The target is a tetratricopeptide repeat protein from Actinomycetota.

Target sequence: MVDPNDHVAFAELAEIVRAHAALGHEDESRPRAVADAEWALAEELAQSARAWYPLIELARLSVREDLDGAQRRLGIAVERDPSGRALAEALAMLRRAGMLDAALSLGVGHWRPREHVPEAGRELVQIAVQAGRIGEAKRHLAALEAHPDQGAVGDLRIDLDAMILSHDH

Starting minibinder: SYRDQLRFLIDKLKKIIKKIEAAKSSSDSEETKEKLEEIQEKLREMRKKAIKMLRSDDDIDEETVSKILSEFIKLLAMLIRVA

All structures and effects on binding described here are computed predictions, not measurements.

## Mutant 1: p.Leu9Ile and p.Ile80Tyr

Binder Leu9, in helix 1, has no lasting target contact. Ile80, in helix 3, rests on target Pro4 and makes a backbone hydrogen bond to Arg50. With both replacements, the modelled interaction gets much stronger, and this mutant becomes the incumbent, the design on which subsequent replacements are made.

Ile9 still lacks steady contact, whereas Tyr80 lies against target Val2, Asp3, Pro4 and Leu45, with backbone hydrogen bonds to Ser48 and Arg50. The ring's broader coverage may help, although neither replacement is tested alone.

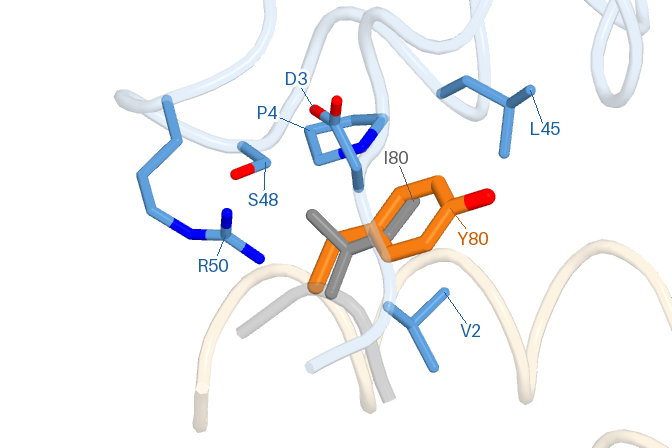
Replacement p.Ile80Tyr, old side chain gray and new orange, with target residues including Val2, Pro4 and Leu45 in blue. Dashes in these pictures mark polar contacts in a single prediction; the text counts only contacts that most of the models share.

## Mutant 2: p.Ile16Phe

Binder Ile16, in helix 1, makes no consistent contact with the target. Phenylalanine here is predicted to be beneficial and is carried forward.

The pose shifts, and the ring reaches target Glu12, Leu13 and Ile16. The larger side chain probably bridges a gap to this partly hydrophobic surface.

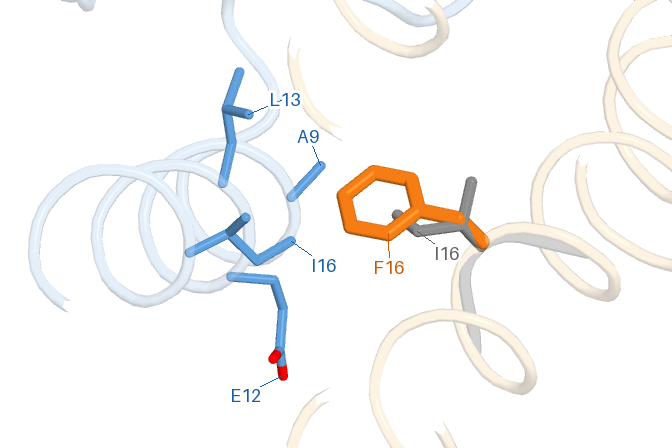
Replacement p.Ile16Phe near target Glu12, Leu13 and Ile16, with the old binder overlaid on the new pose.

## Mutant 3: p.Leu76Pro

Binder Leu76 sits in helix 3 against target Leu13. With proline, the modelled interaction gets weaker, so leucine stays.

Pro76 touches target Leu13 and Leu41, but binder Phe16 loses target Ile16 and binder Lys19 loses target Val2. Proline lacks the amide hydrogen used in helical hydrogen bonding and may distort the helix.

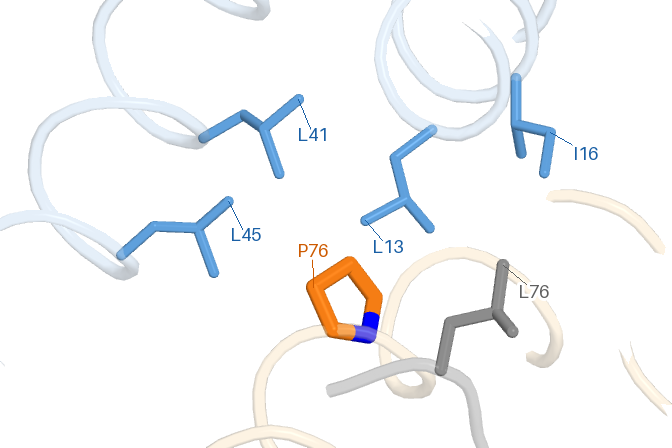
Replacement p.Leu76Pro among target Leu13, Ile16, Leu41 and Leu45.

## Mutant 4: p.Phe8Leu and p.Tyr80Lys

In the incumbent, helix 1 residue Phe8 touches target Glu15, Ile16 and Ala19, while Tyr80 covers target Val2, Pro4, Leu13 and Leu45. The pair is predicted to be strongly deleterious and is discarded.

In a shifted pose, Leu8 retains only target Ile16, and Lys80 only target Pro4 and Leu45. A charge in place of a ring plausibly suits this nonpolar patch poorly, but the two effects cannot be separated.

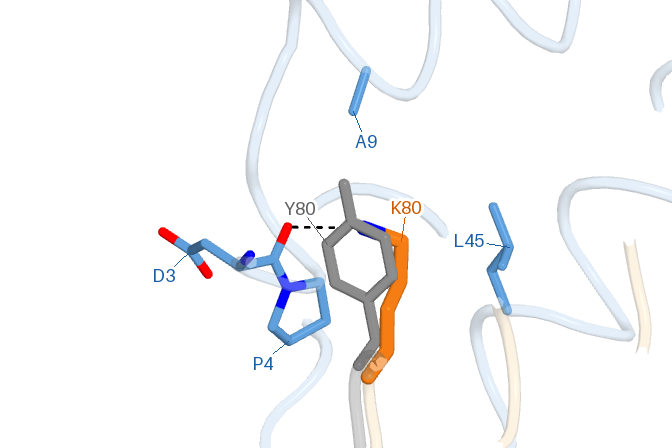
Replacement p.Tyr80Lys near target Pro4 and Leu45, with the old binder overlaid on the new pose.

## Mutant 5: p.Tyr80Trp

Binder Tyr80, on that same patch, now changes alone. The modelled interaction gets much weaker, and the incumbent stands.

Trp80 contacts target Val2, Asp3, Pro4 and Ala9 and hydrogen bonds to the Pro4 backbone, but leaves Leu13 and Leu45 as the pose moves. Aromatic character alone seems insufficient: the bulkier indole may not fit where tyrosine does.

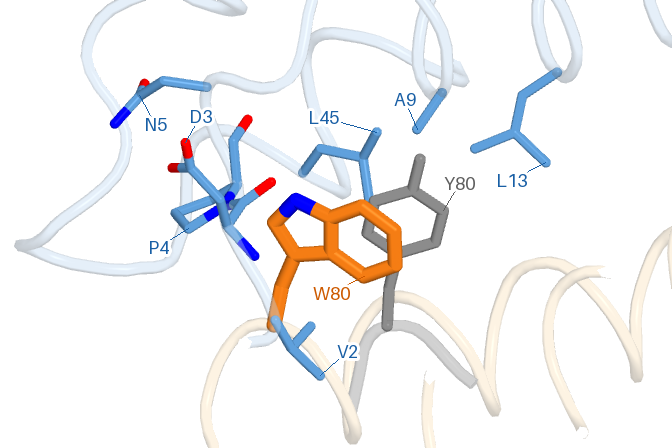
Replacement p.Tyr80Trp with target Val2, Pro4, Ala9, Leu13 and Leu45.

## Mutant 6: p.Lys12Ala

Binder Lys12, in helix 1, forms salt bridges with target Glu12 and Glu15 and leans on Ile16. Shortening it to alanine is predicted to be strongly beneficial, giving a new incumbent.

Ala12 only grazes target Glu12 and Ile16. The binder resettles, with its Tyr2 on target Leu23 and its Gln5 hydrogen bonded to target His20 and the Ala19 backbone. Lysine may have held the helix in a less favorable pose, and exposed salt bridges often contribute little because water competes for the charges.

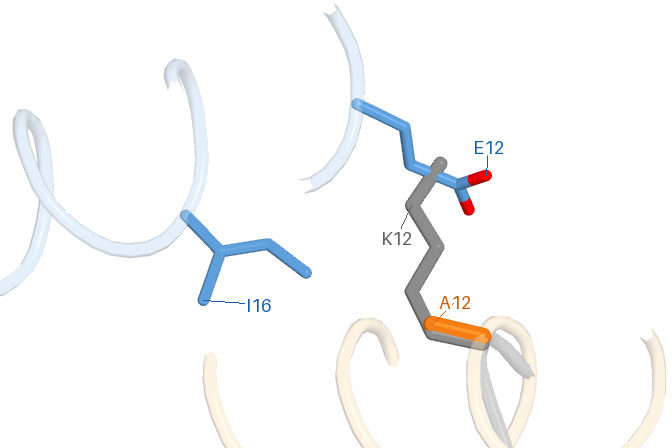
Replacement p.Lys12Ala near target Glu12 and Ile16, with the old binder overlaid on the new pose.

## Mutant 7: p.Phe8Asn

Binder Phe8 now touches only target Ile16. Asparagine is predicted to be neutral and is not adopted.

Asn8 keeps that contact despite being smaller and polar, which suggests that the ring adds little in this pose.

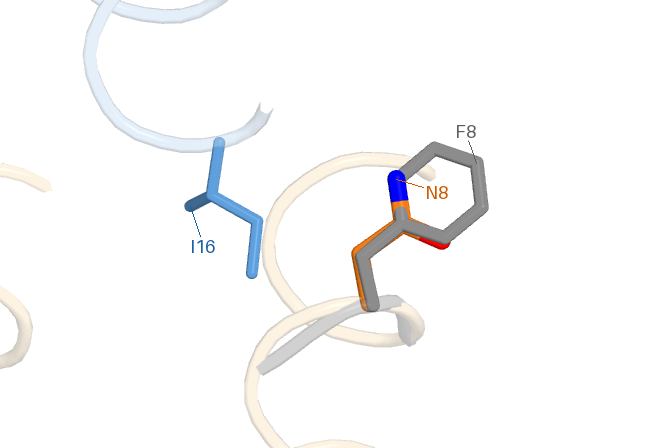
Replacement p.Phe8Asn beside target Ile16.

## Mutant 8: p.Leu76Phe

Binder Leu76, still against target Leu13, is exchanged for an aromatic residue. The result is a weaker modelled interaction, and the incumbent is retained.

Phe76 reaches target Pro4, Ala9, Leu13 and Leu45, but binder Phe8, Lys15 and Phe16 lose their packing against target Ile16, Glu12 and Leu13, respectively. Extra bulk on helix 3 may pry helix 1 away.

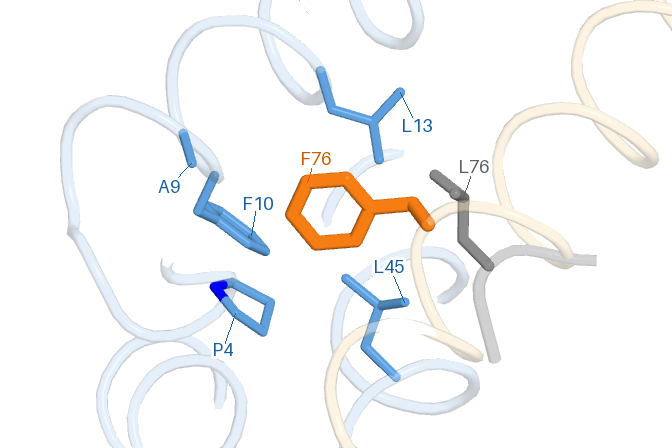
Replacement p.Leu76Phe among target Pro4, Ala9, Leu13 and Leu45.

## Mutant 9: p.Lys19Arg and p.Glu62Trp

Binder Lys19, in helix 1, touches target Val2 and forms a salt bridge with Asp6. Glu62, in binder helix 3, lies against target His20. Together the replacements leave the modelled interaction about the same, and neither is kept.

Arg19 merely brushes the target, without the salt bridge, while Trp62 hydrogen bonds to target His20 and contacts Gly24. A loss and a gain may cancel, or both may be unimportant.

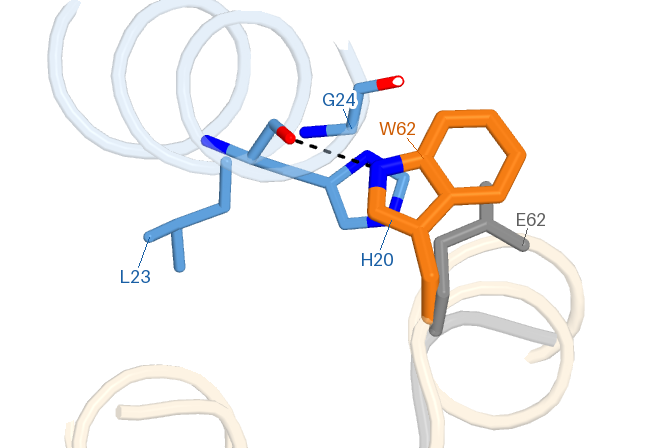
Replacement p.Glu62Trp near target His20, Leu23 and Gly24.

## Mutant 10: p.Gln5Tyr

From helix 1, binder Gln5 hydrogen bonds to target His20 and the Ala19 backbone. Tyrosine is predicted to be strongly deleterious, so glutamine remains.

Tyr5 spreads over target Ile16, Ala19, His20 and Leu23 without those bonds, and binder Ile9 loses its contact with target Ile16. Crowding by the ring is a plausible cause; the missing bonds need not be responsible.

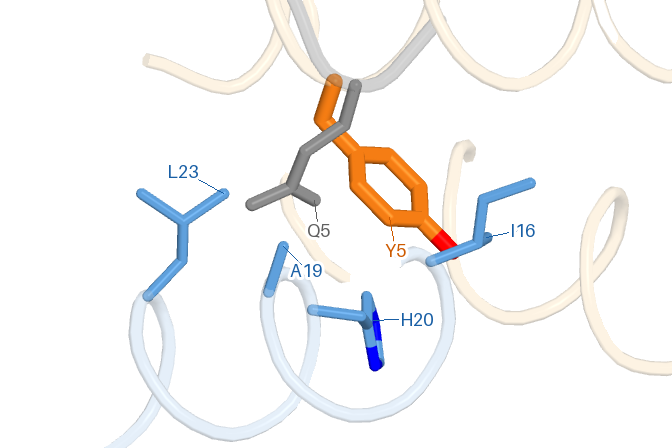
Replacement p.Gln5Tyr with target Ile16, Ala19, His20 and Leu23.

## Mutant 11: p.Phe16Ile and p.Leu69Tyr

Binder Phe16 rests on target Leu13, and Leu69, in helix 3, nestles against target Ile16, Val17 and His20. Changing both makes the modelled interaction much weaker, and the mutant is dropped.

The pose shifts, binder Ile16 hardly reaches the target, and Tyr69 loses target Ile16. Undoing the earlier gain at position 16 probably costs something, and tyrosine may be too large or polar at 69, but their shares are unknown.

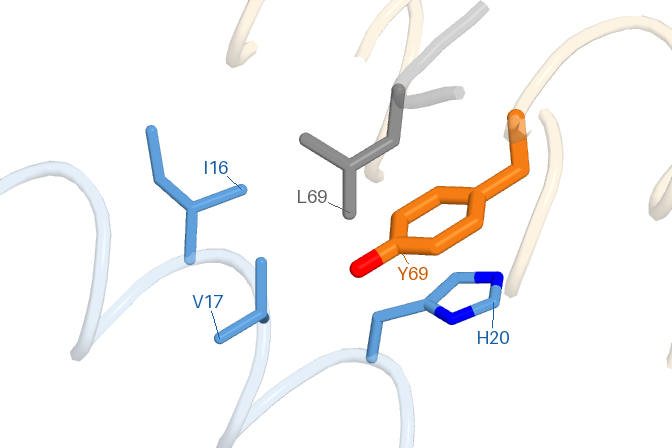
Replacement p.Leu69Tyr beside target Ile16, Val17 and His20.

## Mutant 12: p.Gln5Val

Binder Gln5, the hydrogen bond partner of target Ala19 and His20, becomes a small nonpolar residue. The predicted effect is neutral, leaving the incumbent in place.

Val5 touches both residues without hydrogen bonding to them. Those bonds therefore seem dispensable, which points to bulk as the trouble with tyrosine.

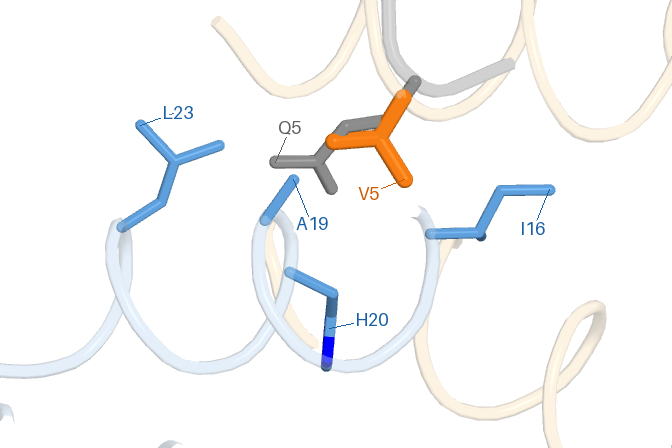
Replacement p.Gln5Val with target Ile16, Ala19, His20 and Leu23.

## Mutant 13: p.Glu62Phe

Binder Glu62, next to target His20, is replaced on its own. The modelled interaction is essentially unchanged, and glutamate stays.

Phe62 contacts target His20 and Gly24, and binder Ser66 gains a hydrogen bond to that histidine. As in the tryptophan mutant, added contact here appears to bring little.

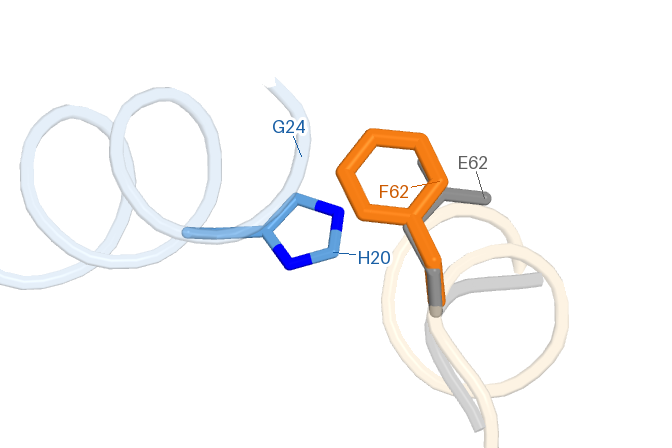
Replacement p.Glu62Phe near target His20 and Gly24.

## Mutant 14: p.Ile9Val and p.Ala83Arg

Binder Ile9 contacts target Ile16, while Ala83, at the binder's C terminus, scarcely meets target Met1. This pair is predicted to be neutral and is not carried forward.

Val9 only skims target Ile16, and Arg83 remains marginal to target Met1. Close packing at position 9 may be unnecessary, though compensation between the replacements is possible.

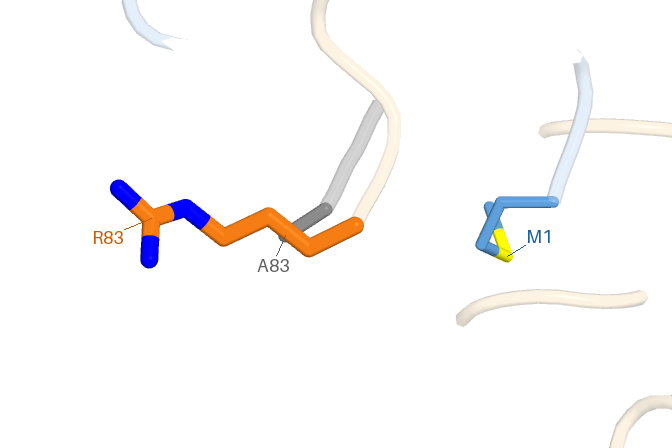
Replacement p.Ala83Arg beside target Met1.

## Mutant 15: p.Tyr2Arg and p.Phe72Tyr

Binder Tyr2, in helix 1, lies on target Leu23, and Phe72, in helix 3, on target Leu13. A much weaker modelled interaction follows, and the incumbent holds.

Arg2 finds no stable contact, and binder Gln5 loses its bond to target Ala19. Tyr72 still touches target Leu13 but brings a hydroxyl toward a nonpolar surface. Either replacement could account for the loss.

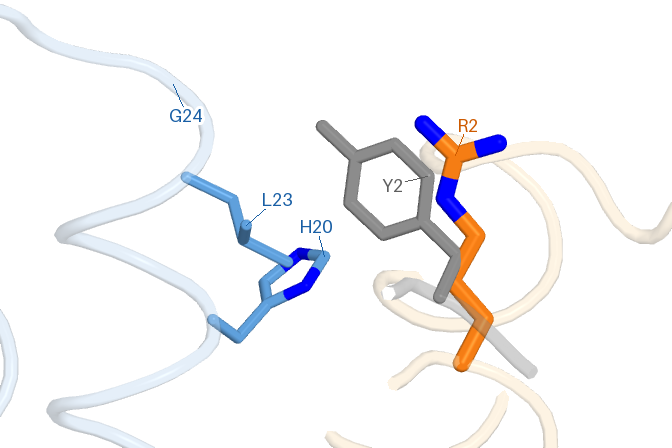
Replacement p.Tyr2Arg with target His20, Leu23 and Gly24.

## Mutant 16: p.Ala12Gln

Binder Ala12 makes only glancing contact with target Glu12 and Ile16. Glutamine is predicted to be neutral, so alanine is retained.

Gln12 hydrogen bonds to target Glu12, while binder Lys15 stops packing against that residue. Since a longer neutral side chain is tolerated, lysine's drawback may have been its charge or extra reach.

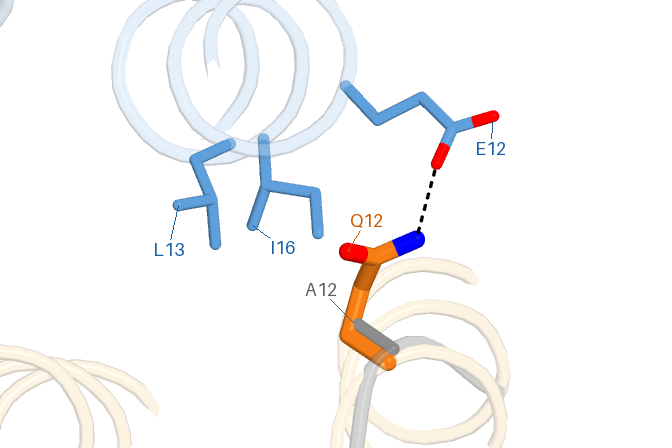
Replacement p.Ala12Gln near target Glu12, Leu13 and Ile16.

## What the target wants from a binder

The best design is mutant 6, carrying p.Leu9Ile, p.Lys12Ala, p.Ile16Phe and p.Ile80Tyr. Its interface is confidently modelled, and its predicted interaction is much stronger than that of the starting design.

Final sequence: SYRDQLRFIIDALKKFIKKIEAAKSSSDSEETKEKLEEIQEKLREMRKKAIKMLRSDDDIDEETVSKILSEFIKLLAMLYRVA

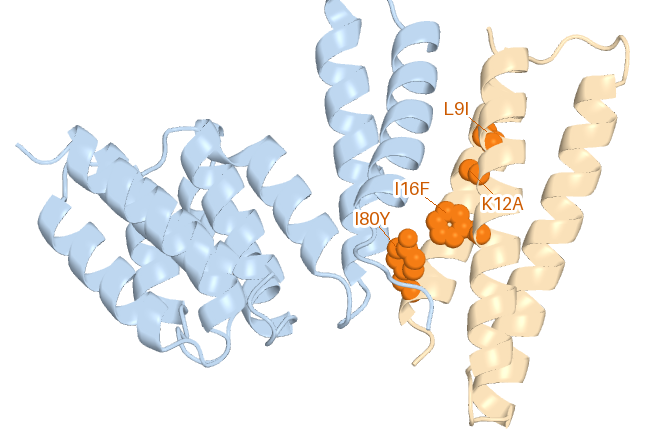
The final complex, target pale blue and binder pale orange, with side chains that differ from the start as orange spheres.

The predictions favor a hydrophobic face, built from binder helices 1 and 3, with side chains of well-matched size. They favor tyrosine at 80 against target Val2, Pro4 and Leu45, phenylalanine at 16 and leucine at 76 against target Leu13, and uncharged alanine or glutamine at 12. Binder Tyr2, Leu69 and Phe72 seem worth preserving, though they change only in double mutants. Position 5 accepts glutamine or valine, and positions 8 and 62 tolerate quite different chemistry.

The predictions disfavor lysine at binder position 12, proline at 76, and oversized rings at 5, 76 and 80, where new local contacts come with losses elsewhere in the interface.